How does a protein take hold of a surface crowded with lysines and arginines? Their side chains are long and flexible, charged at the tip and greasy along the stem, and water already solvates the tips very well. A binder has to repay whatever water it displaces. Our example is a TF-B3 domain-containing protein from the plant order Malvales, and our binder is a nanobody of 119 residues. Every structure and every effect on binding here is inferred by computation, and none has been observed.

The target sequence is: MAIVSKQLKKTDIEKRLTIPSKSLKSFPSLAGNHVVKFEARDESGHRWEFQIYTRKGKKYLKPVLTKGWREFVCTKKLSIGDKVEFDKEEKEQGEAVMYRVRVVRAVKIFGYVLDHISS

The starting nanobody is: EVQLVESGGGVVQPGGSLRLSCAASGSTFSDYEMAWYRQAPGKQRELVALIDDDDDIYSADSVKGRFTISRVNAKDTVYLQMNSLRPEDTALYYCYMWVITEDGMSEYWGQGTLVTVSS

The two are predicted to dock like this:
Amino acid sequence: MAIVSKQLKKTDIEKRLTIPSKSLKSFPSLAGNHVVKFEARDESGHRWEFQIYTRKGKKYLKPVLTKGWREFVCTKKLSIGDKVEFDKEEKEQGEAVMYRVRVVRAVKIFGYVLDHISS
Amino acid sequence: EVQLVESGGGVVQPGGSLRLSCAASGSTFSDYEMAWYRQAPGKQRELVALIDDDDDIYSADSVKGRFTISRVNAKDTVYLQMNSLRPEDTALYYCYMWVITEDGMSEYWGQGTLVTVSS
Repeated sequence: MAIVSKQLKKTDIEKRLTIPSKSLKSFPSLAGNHVVKFEARDESGHRWEFQIYTRKGKKYLKPVLTKGWREFVCTKKLSIGDKVEFDKEEKEQGEAVMYRVRVVRAVKIFGYVLDHISS
Repeated sequence: EVQLVESGGGVVQPGGSLRLSCAASGSTFSDYEMAWYRQAPGKQRELVALIDDDDDIYSADSVKGRFTISRVNAKDTVYLQMNSLRPEDTALYYCYMWVITEDGMSEYWGQGTLVTVSS
């Protein structure tokens, strides 16, 4: 089960990725800080470092990915309507919690070339 | 540049209702977190209710069941329906918008609309 599954909006492509607030608990603890870094592996095994940021001293902590996200968008050539999914792997005794990130491409019909079909 | 304009404040008797409106300009309204804060005389500004970019809602315990935040994206407008008003709800009510990008974060505030609840 994905800990985040989000269809990307214009601001997610251009600025940052917002994360549902209920998903924050599935990422590494902020331990009272407002930033935390984590690594995620994509489907090709490439490692990505992301930074989660939240507001300091607020009751409602809306998490966002800021650093690392634009590079991921550019490298994966993400578009509005694509989905990004994060998963947390259950690992044996090794202490390194592994996160995975994957892209689900939008299929566009009527007026657009289908990315998957045209290649 | 983002501008937030509140309206709907006024004087109302205890048990009455008011609906506050906040019109936003200069931004893609649906992509950002919108909120209502209030500040009573001699008190700190406090979060009343918010709706985030995923349409998830938070309300302060003091207003739960009485106040409802909503937005109409086609109008770039957020609302606060306030029911069963009490004298302690008397405050200046501010519309708030939170914008975060890879370059930093910005907070936008309206000028405030006064709500007075008195016999």

Numbering runs sequentially along each chain, with no antibody scheme. At the outset, the nanobody's CDR1 lies against the target's Thr11, Arg16 and Arg55. CDR2 meets Lys6, Lys9, Thr18, Tyr60 and Lys62, while CDR3 reaches Lys15, Arg16, Tyr53, Arg55, Lys62, Val64 and Arg70. We compare each variant with the best design so far, which we call the reference. Substitutions are always in the nanobody, and their contact partners always belong to the target.

We begin in CDR2, with tryptophan in place of Asp52. The aspartate forms a salt bridge with Lys62, hydrogen-bonds to Tyr60 and packs against both. This variant is inferior by the score. It yields no dependable model of the complex, so we can only infer that a large, neutral ring is a poor replacement for a compact carboxylate.

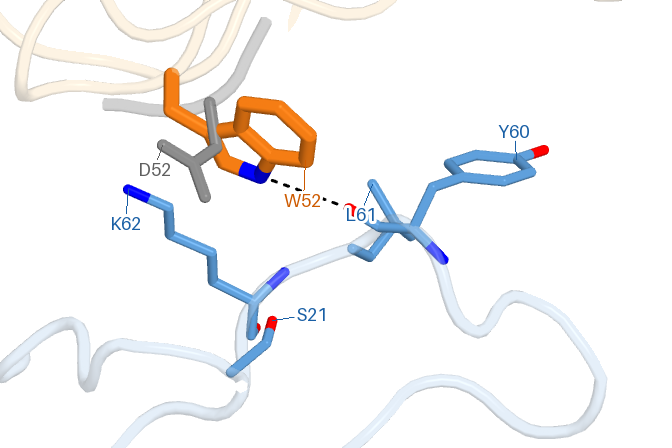
Tryptophan in place of Asp52, near the target's Tyr60 and Lys62, with the old side chain gray, the new one orange and target residues blue. Here and below, any dashes link polar atoms that lie close in one sampled model; a bond that most other predictions lack is treated as absent in the text.

At the same position, consider asparagine in place of Asp52, an amide of nearly the same shape facing Tyr60 and Lys62. Predicted affinity decreases, and again the binding mode is uncertain. Since size hardly changes, the missing negative charge is the likeliest cause.

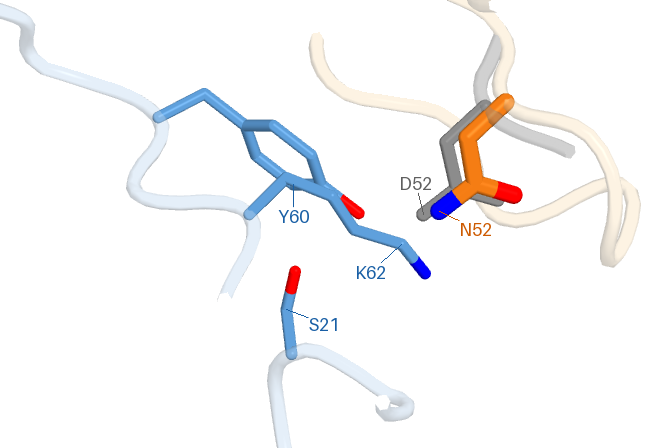
Asparagine in place of Asp52, overlaid on the reference pose beside Tyr60 and Lys62.

Two residues along, we put serine in place of Asp54, which forms salt bridges with Lys6 and Lys62. By the score, the result is inferior. We have no reliable structure to inspect, but a short, neutral hydroxyl probably cannot stand in for a charge shared between lysines.

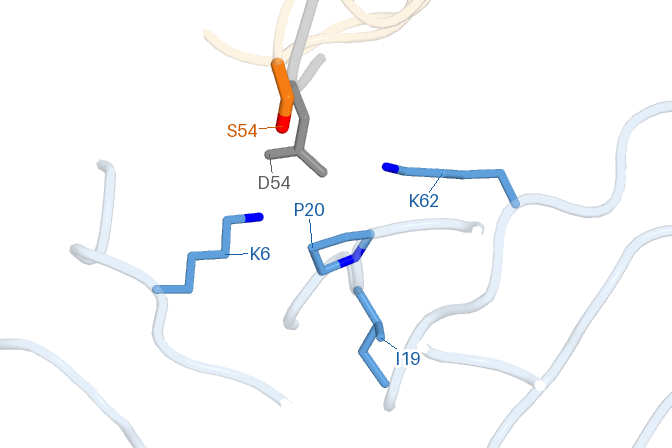
Serine in place of Asp54, overlaid on the reference pose near Lys6 and Lys62.

Next is isoleucine in place of Leu50, a CDR2 residue that rests against the ring of Tyr60. Predicted affinity goes down, and the nanobody cannot be placed with confidence. Isoleucine is just as hydrophobic and merely branches closer to the backbone, so the contacts offer no clear explanation.

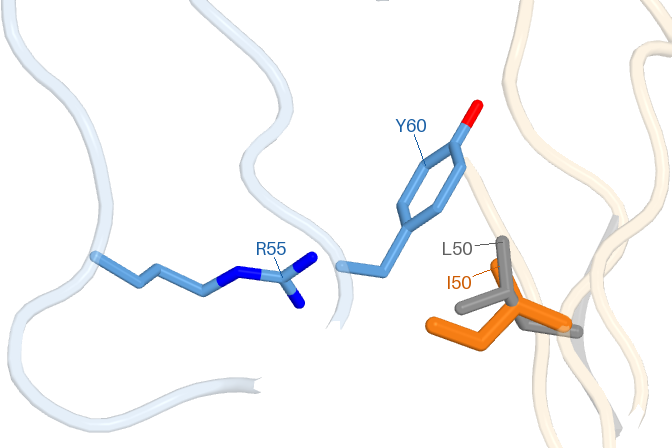
Isoleucine in place of Leu50, overlaid on the reference pose with Arg55 and Tyr60.

Moving to CDR1, we try isoleucine in place of Tyr32, whose ring packs against Thr11. The score rates this variant inferior, and its position on the target is unresolved. Perhaps the flat ring covers the threonine, or supports its own loop, in a way that a branched chain cannot.

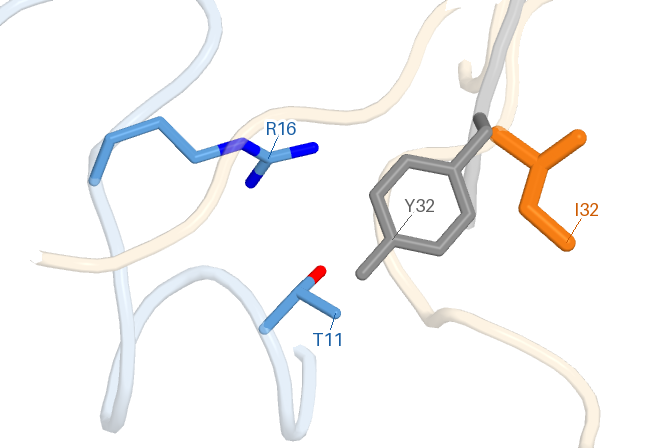
Isoleucine in place of Tyr32, overlaid on the reference pose near Thr11 and Arg16.

Next door, we put lysine in place of Glu33, the salt-bridge partner of Arg55. Predicted affinity decreases sharply. No trustworthy complex emerges, but the chemistry suggests a reason: reversing the charge both removes an attraction and sets a cation in front of an arginine.

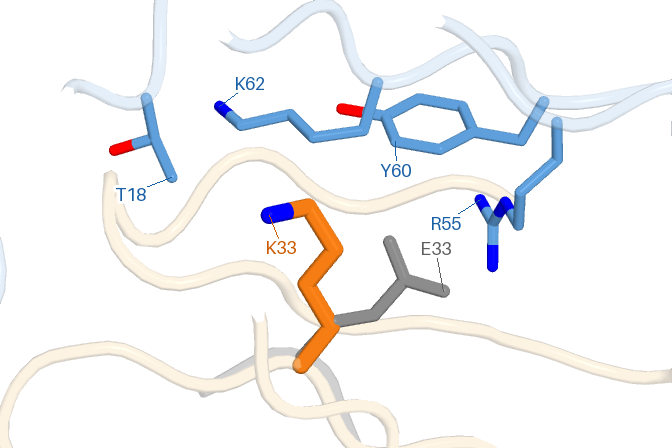
Lysine in place of Glu33, overlaid on the reference pose with Arg55, Tyr60 and Lys62.

Now take tyrosine in place of Asp31, also in CDR1. The aspartate hydrogen-bonds to Thr11 and packs against it, and also has a backbone hydrogen bond with Arg16. This variant is inferior by the score, with no well-defined arrangement of the two proteins. The tyrosine presumably cannot reproduce the aspartate's short-range polar contact.

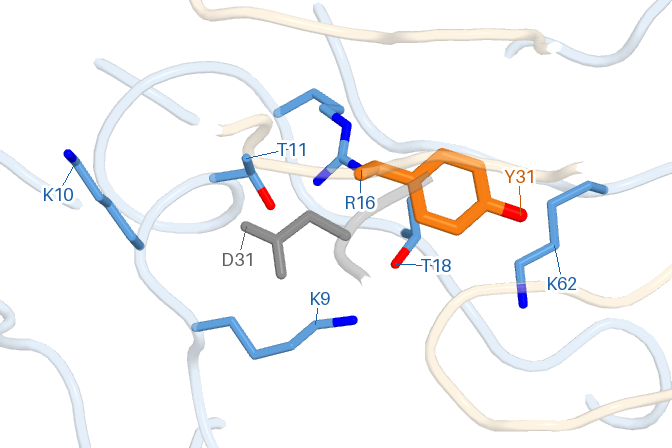
Tyrosine in place of Asp31, overlaid on the reference pose near Thr11 and Arg16.

In CDR3, we try glutamine in place of Met105, which only grazes Tyr53. Predicted affinity increases. The glutamine hydrogen-bonds to Tyr53, and elsewhere the nanobody's Tyr96 gains a hydrogen bond to Arg55. An amide of similar length apparently makes better use of this spot than a loosely packed thioether. Gln105 is carried forward in the new reference.

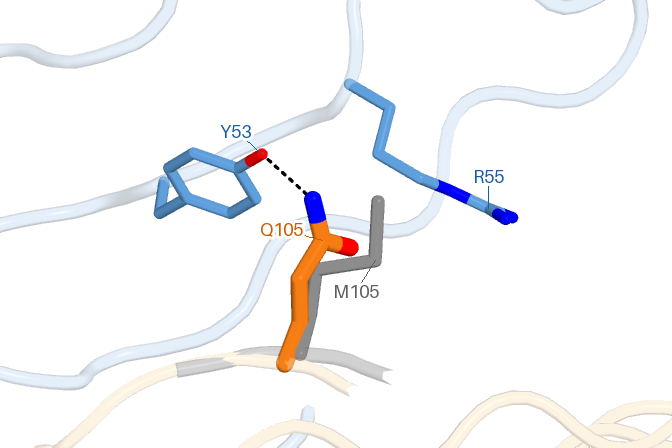
Glutamine in place of Met105, with the target's Tyr53 and Arg55.

On this background we return to isoleucine in place of Leu50, where the leucine still lies against Tyr60. This time the score is essentially unchanged. Isoleucine packs on the same ring, so either isomer can evidently make the contact, and the earlier loss may reflect the background or an uncertain prediction. Neither comparison favors isoleucine, and leucine stays.

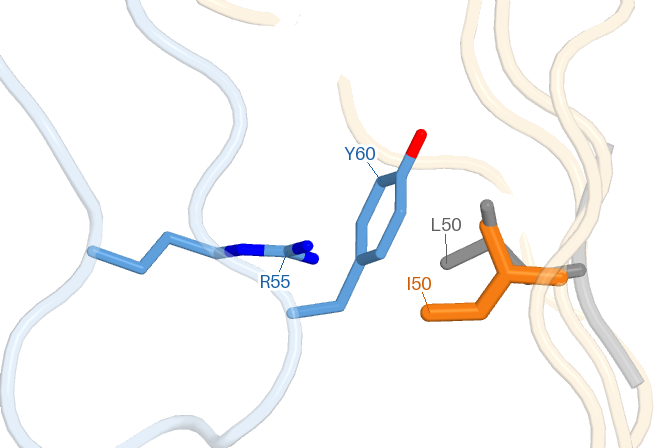
Isoleucine in place of Leu50, now in the Gln105 background, with Arg55 and Tyr60.

Then comes serine in place of Glu102, in CDR3. In the current reference, the glutamate packs against Thr66, Lys67 and Arg70. Predicted affinity holds about level. The serine still touches Arg70, and its backbone hydrogen-bonds to the backbone of Lys15. One set of contacts seems to compensate for another, with little resting on the charge. The reference keeps its glutamate.

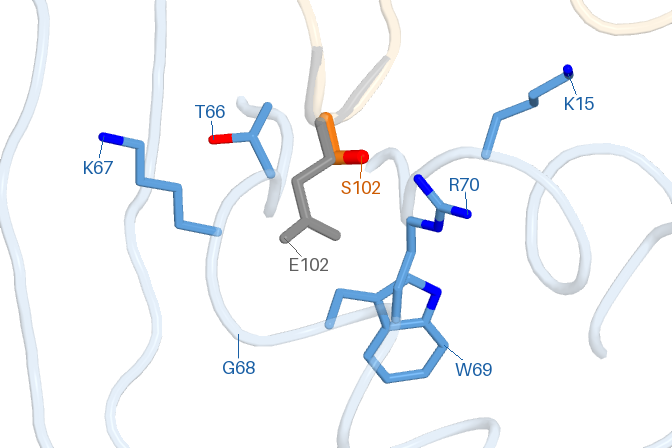
Serine in place of Glu102, among Lys15, Thr66, Lys67 and Arg70.

Nearby, we put leucine in place of Ile100. The isoleucine packs against Tyr53, Val64 and Thr66, and has a backbone hydrogen bond with Arg16. The variant comes out inferior by the score. Leucine keeps the hydrogen bond and still meets Tyr53 and Val64, but it loses Thr66, and the nanobody's Trp98 loses touch with Val64. This patch on the target's strands appears to select for shape as well as hydrophobicity.

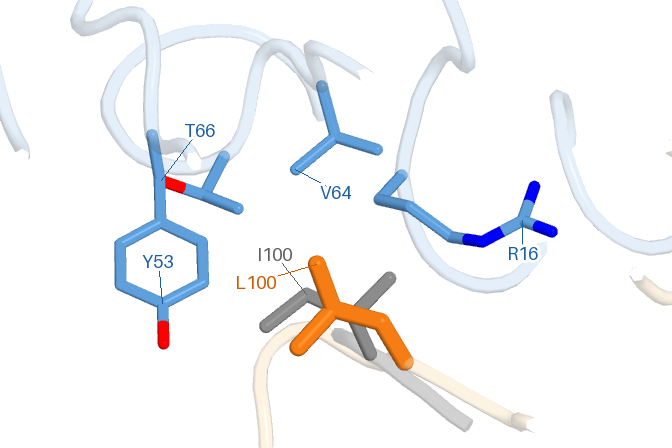
Leucine in place of Ile100, with Arg16, Tyr53, Val64 and Thr66.

Back in CDR2, we try glutamine in place of Asp52, the partner of Tyr60 and Lys62. Predicted affinity falls steeply, and no convincing bound structure results. Tryptophan, asparagine and glutamine all lack the negative charge, which points to the Lys62 salt bridge. Glutamine's extra length may also misplace its amide.

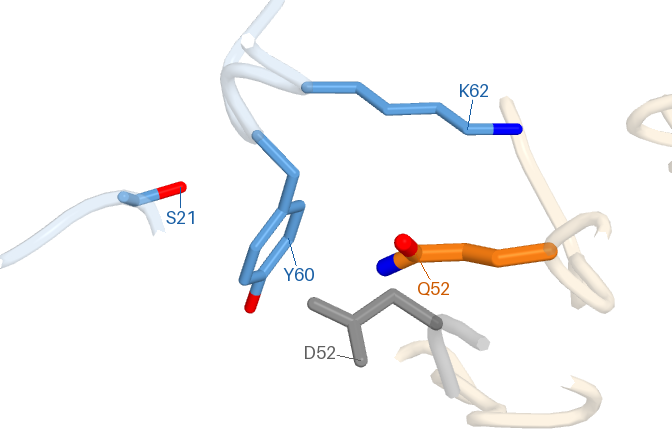
Glutamine in place of Asp52, overlaid near the target's Tyr60 and Lys62.

We also revisit CDR1, with valine in place of Asp31. Here the aspartate packs against Thr11, hydrogen-bonds to both its side chain and its backbone, and retains the backbone bond with Arg16. By the score, this variant is far inferior. Valine makes only glancing contact with Thr11, and the disturbance spreads to CDR2. Asp52 stops packing against Lys62, while Asp53 gives up its salt bridges with Lys6 and Lys9 and gains one with Arg16. Taken with the tyrosine result, this suggests that a small hydrogen-bond acceptor at position 31 helps hold both loops in register.

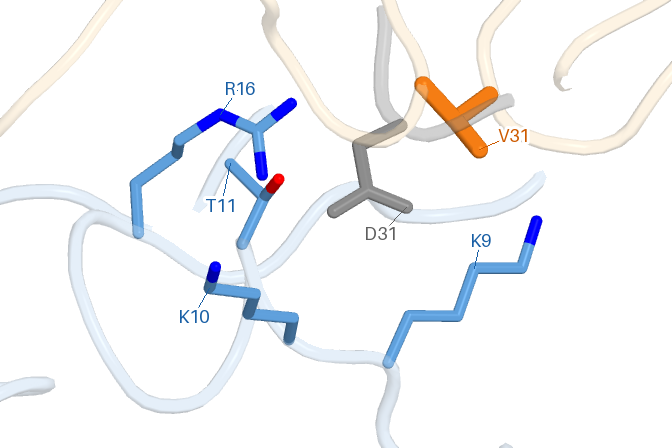
Valine in place of Asp31, near Lys9, Thr11 and Arg16.

In CDR3, consider isoleucine in place of Trp98, whose indole lies against Tyr53, Arg55, Lys62 and Val64. Predicted affinity decreases. Of those partners, isoleucine reaches only Arg55, and the nanobody's Tyr96 loses its hydrogen bond to that arginine. Asp31 now touches Lys9 and Gln105 bonds to the backbone of Lys56, but these gains apparently fall short. A broad aromatic face probably suits this spot because it can cover nonpolar residues and lie against cationic side chains at once.

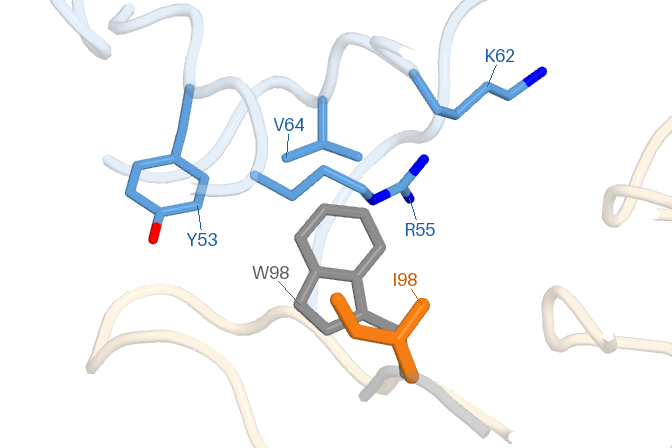
Isoleucine in place of Trp98, with Tyr53, Arg55, Lys62 and Val64.

At the base of CDR3, we put glutamate in place of Tyr96, which hydrogen-bonds to Arg55. The variant is superior by the score. The glutamate forms a salt bridge with Arg55, and the framework residue Tyr37 gains a hydrogen bond to Lys58. Some contacts lapse: Asp54 with Lys6, Trp98 with Lys62, and the backbone bond between Ile100 and Arg16. Giving the arginine a charged partner plausibly outweighs them. Glu96 joins Gln105 in the reference.

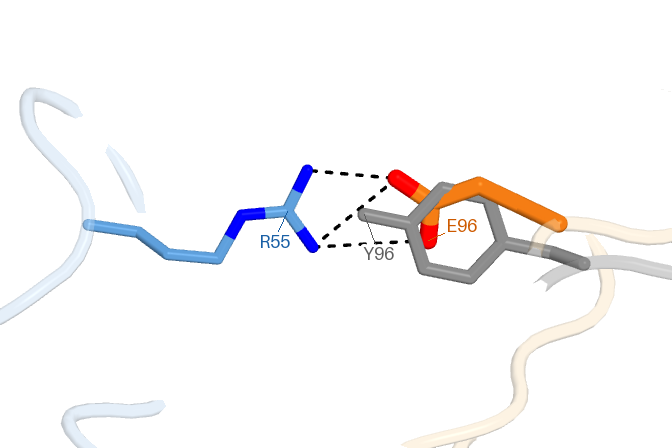
Glutamate in place of Tyr96, beside the target's Arg55.

Toward the other end of CDR3, we try tryptophan in place of Glu107, which also forms a salt bridge with Arg55. Predicted affinity drops. The indole packs against the arginine, and Tyr37 loses its bond to Lys58. New salt bridges appear, from Glu33 to Lys58 and from Glu102 and Asp103 to Arg70, yet they do not rescue the variant. From this position, Arg55 seems better served by a carboxylate than by a ring.

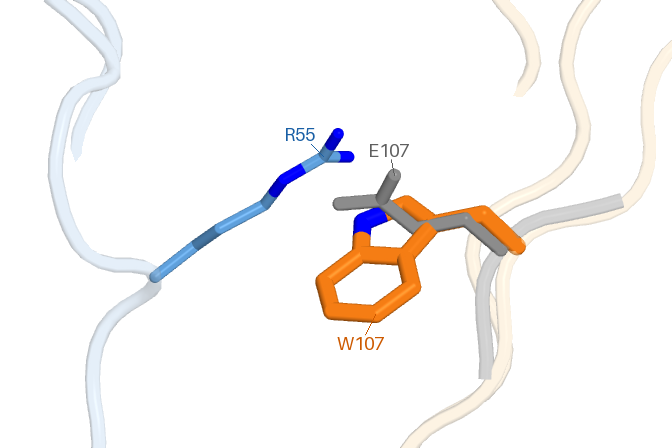
Tryptophan in place of Glu107, beside the target's Arg55.

The best design overall therefore carries glutamine in place of Met105 and glutamate in place of Tyr96. It is far superior to the starting nanobody by the score, although its modelled interface is only moderately confident.

Its sequence is: EVQLVESGGGVVQPGGSLRLSCAASGSTFSDYEMAWYRQAPGKQRELVALIDDDDDIYSADSVKGRFTISRVNAKDTVYLQMNSLRPEDTALYYCEMWVITEDGQSEYWGQGTLVTVSS

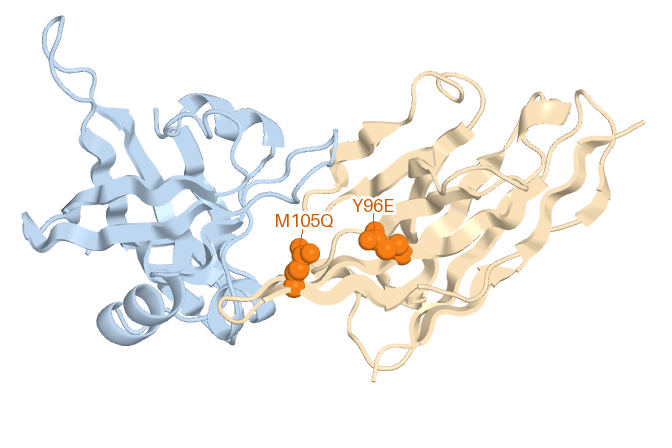
The whole final complex, with the target pale blue, the nanobody pale orange and the side chains that differ from the start as orange spheres.

So what does this target want? Above all, the predictions favor carboxylates placed precisely against its basic residues. On the nanobody, Glu33, Glu96 and Glu107 surround the target's Arg55, while Asp52 and Asp54 meet Lys62. Asp53 also bridges to the target's lysines, though it was never varied. Asp31 supplies short hydrogen bonds to Thr11, with the ring of Tyr32 alongside.

Among those charges, the predictions favor a large aromatic residue at position 98 and isoleucine at position 100, covering the target's Tyr53 and Val64. Glutamine is preferred to methionine at 105, although its bond to Tyr53 is not evident in the final model. Position 102 accepts serine, and position 50 tolerated isoleucine in one background only. The changes to avoid are a positive charge facing Arg55, neutral replacements for the carboxylates at 31, 52, 54 and 107, and smaller or differently branched side chains on the hydrophobic patch.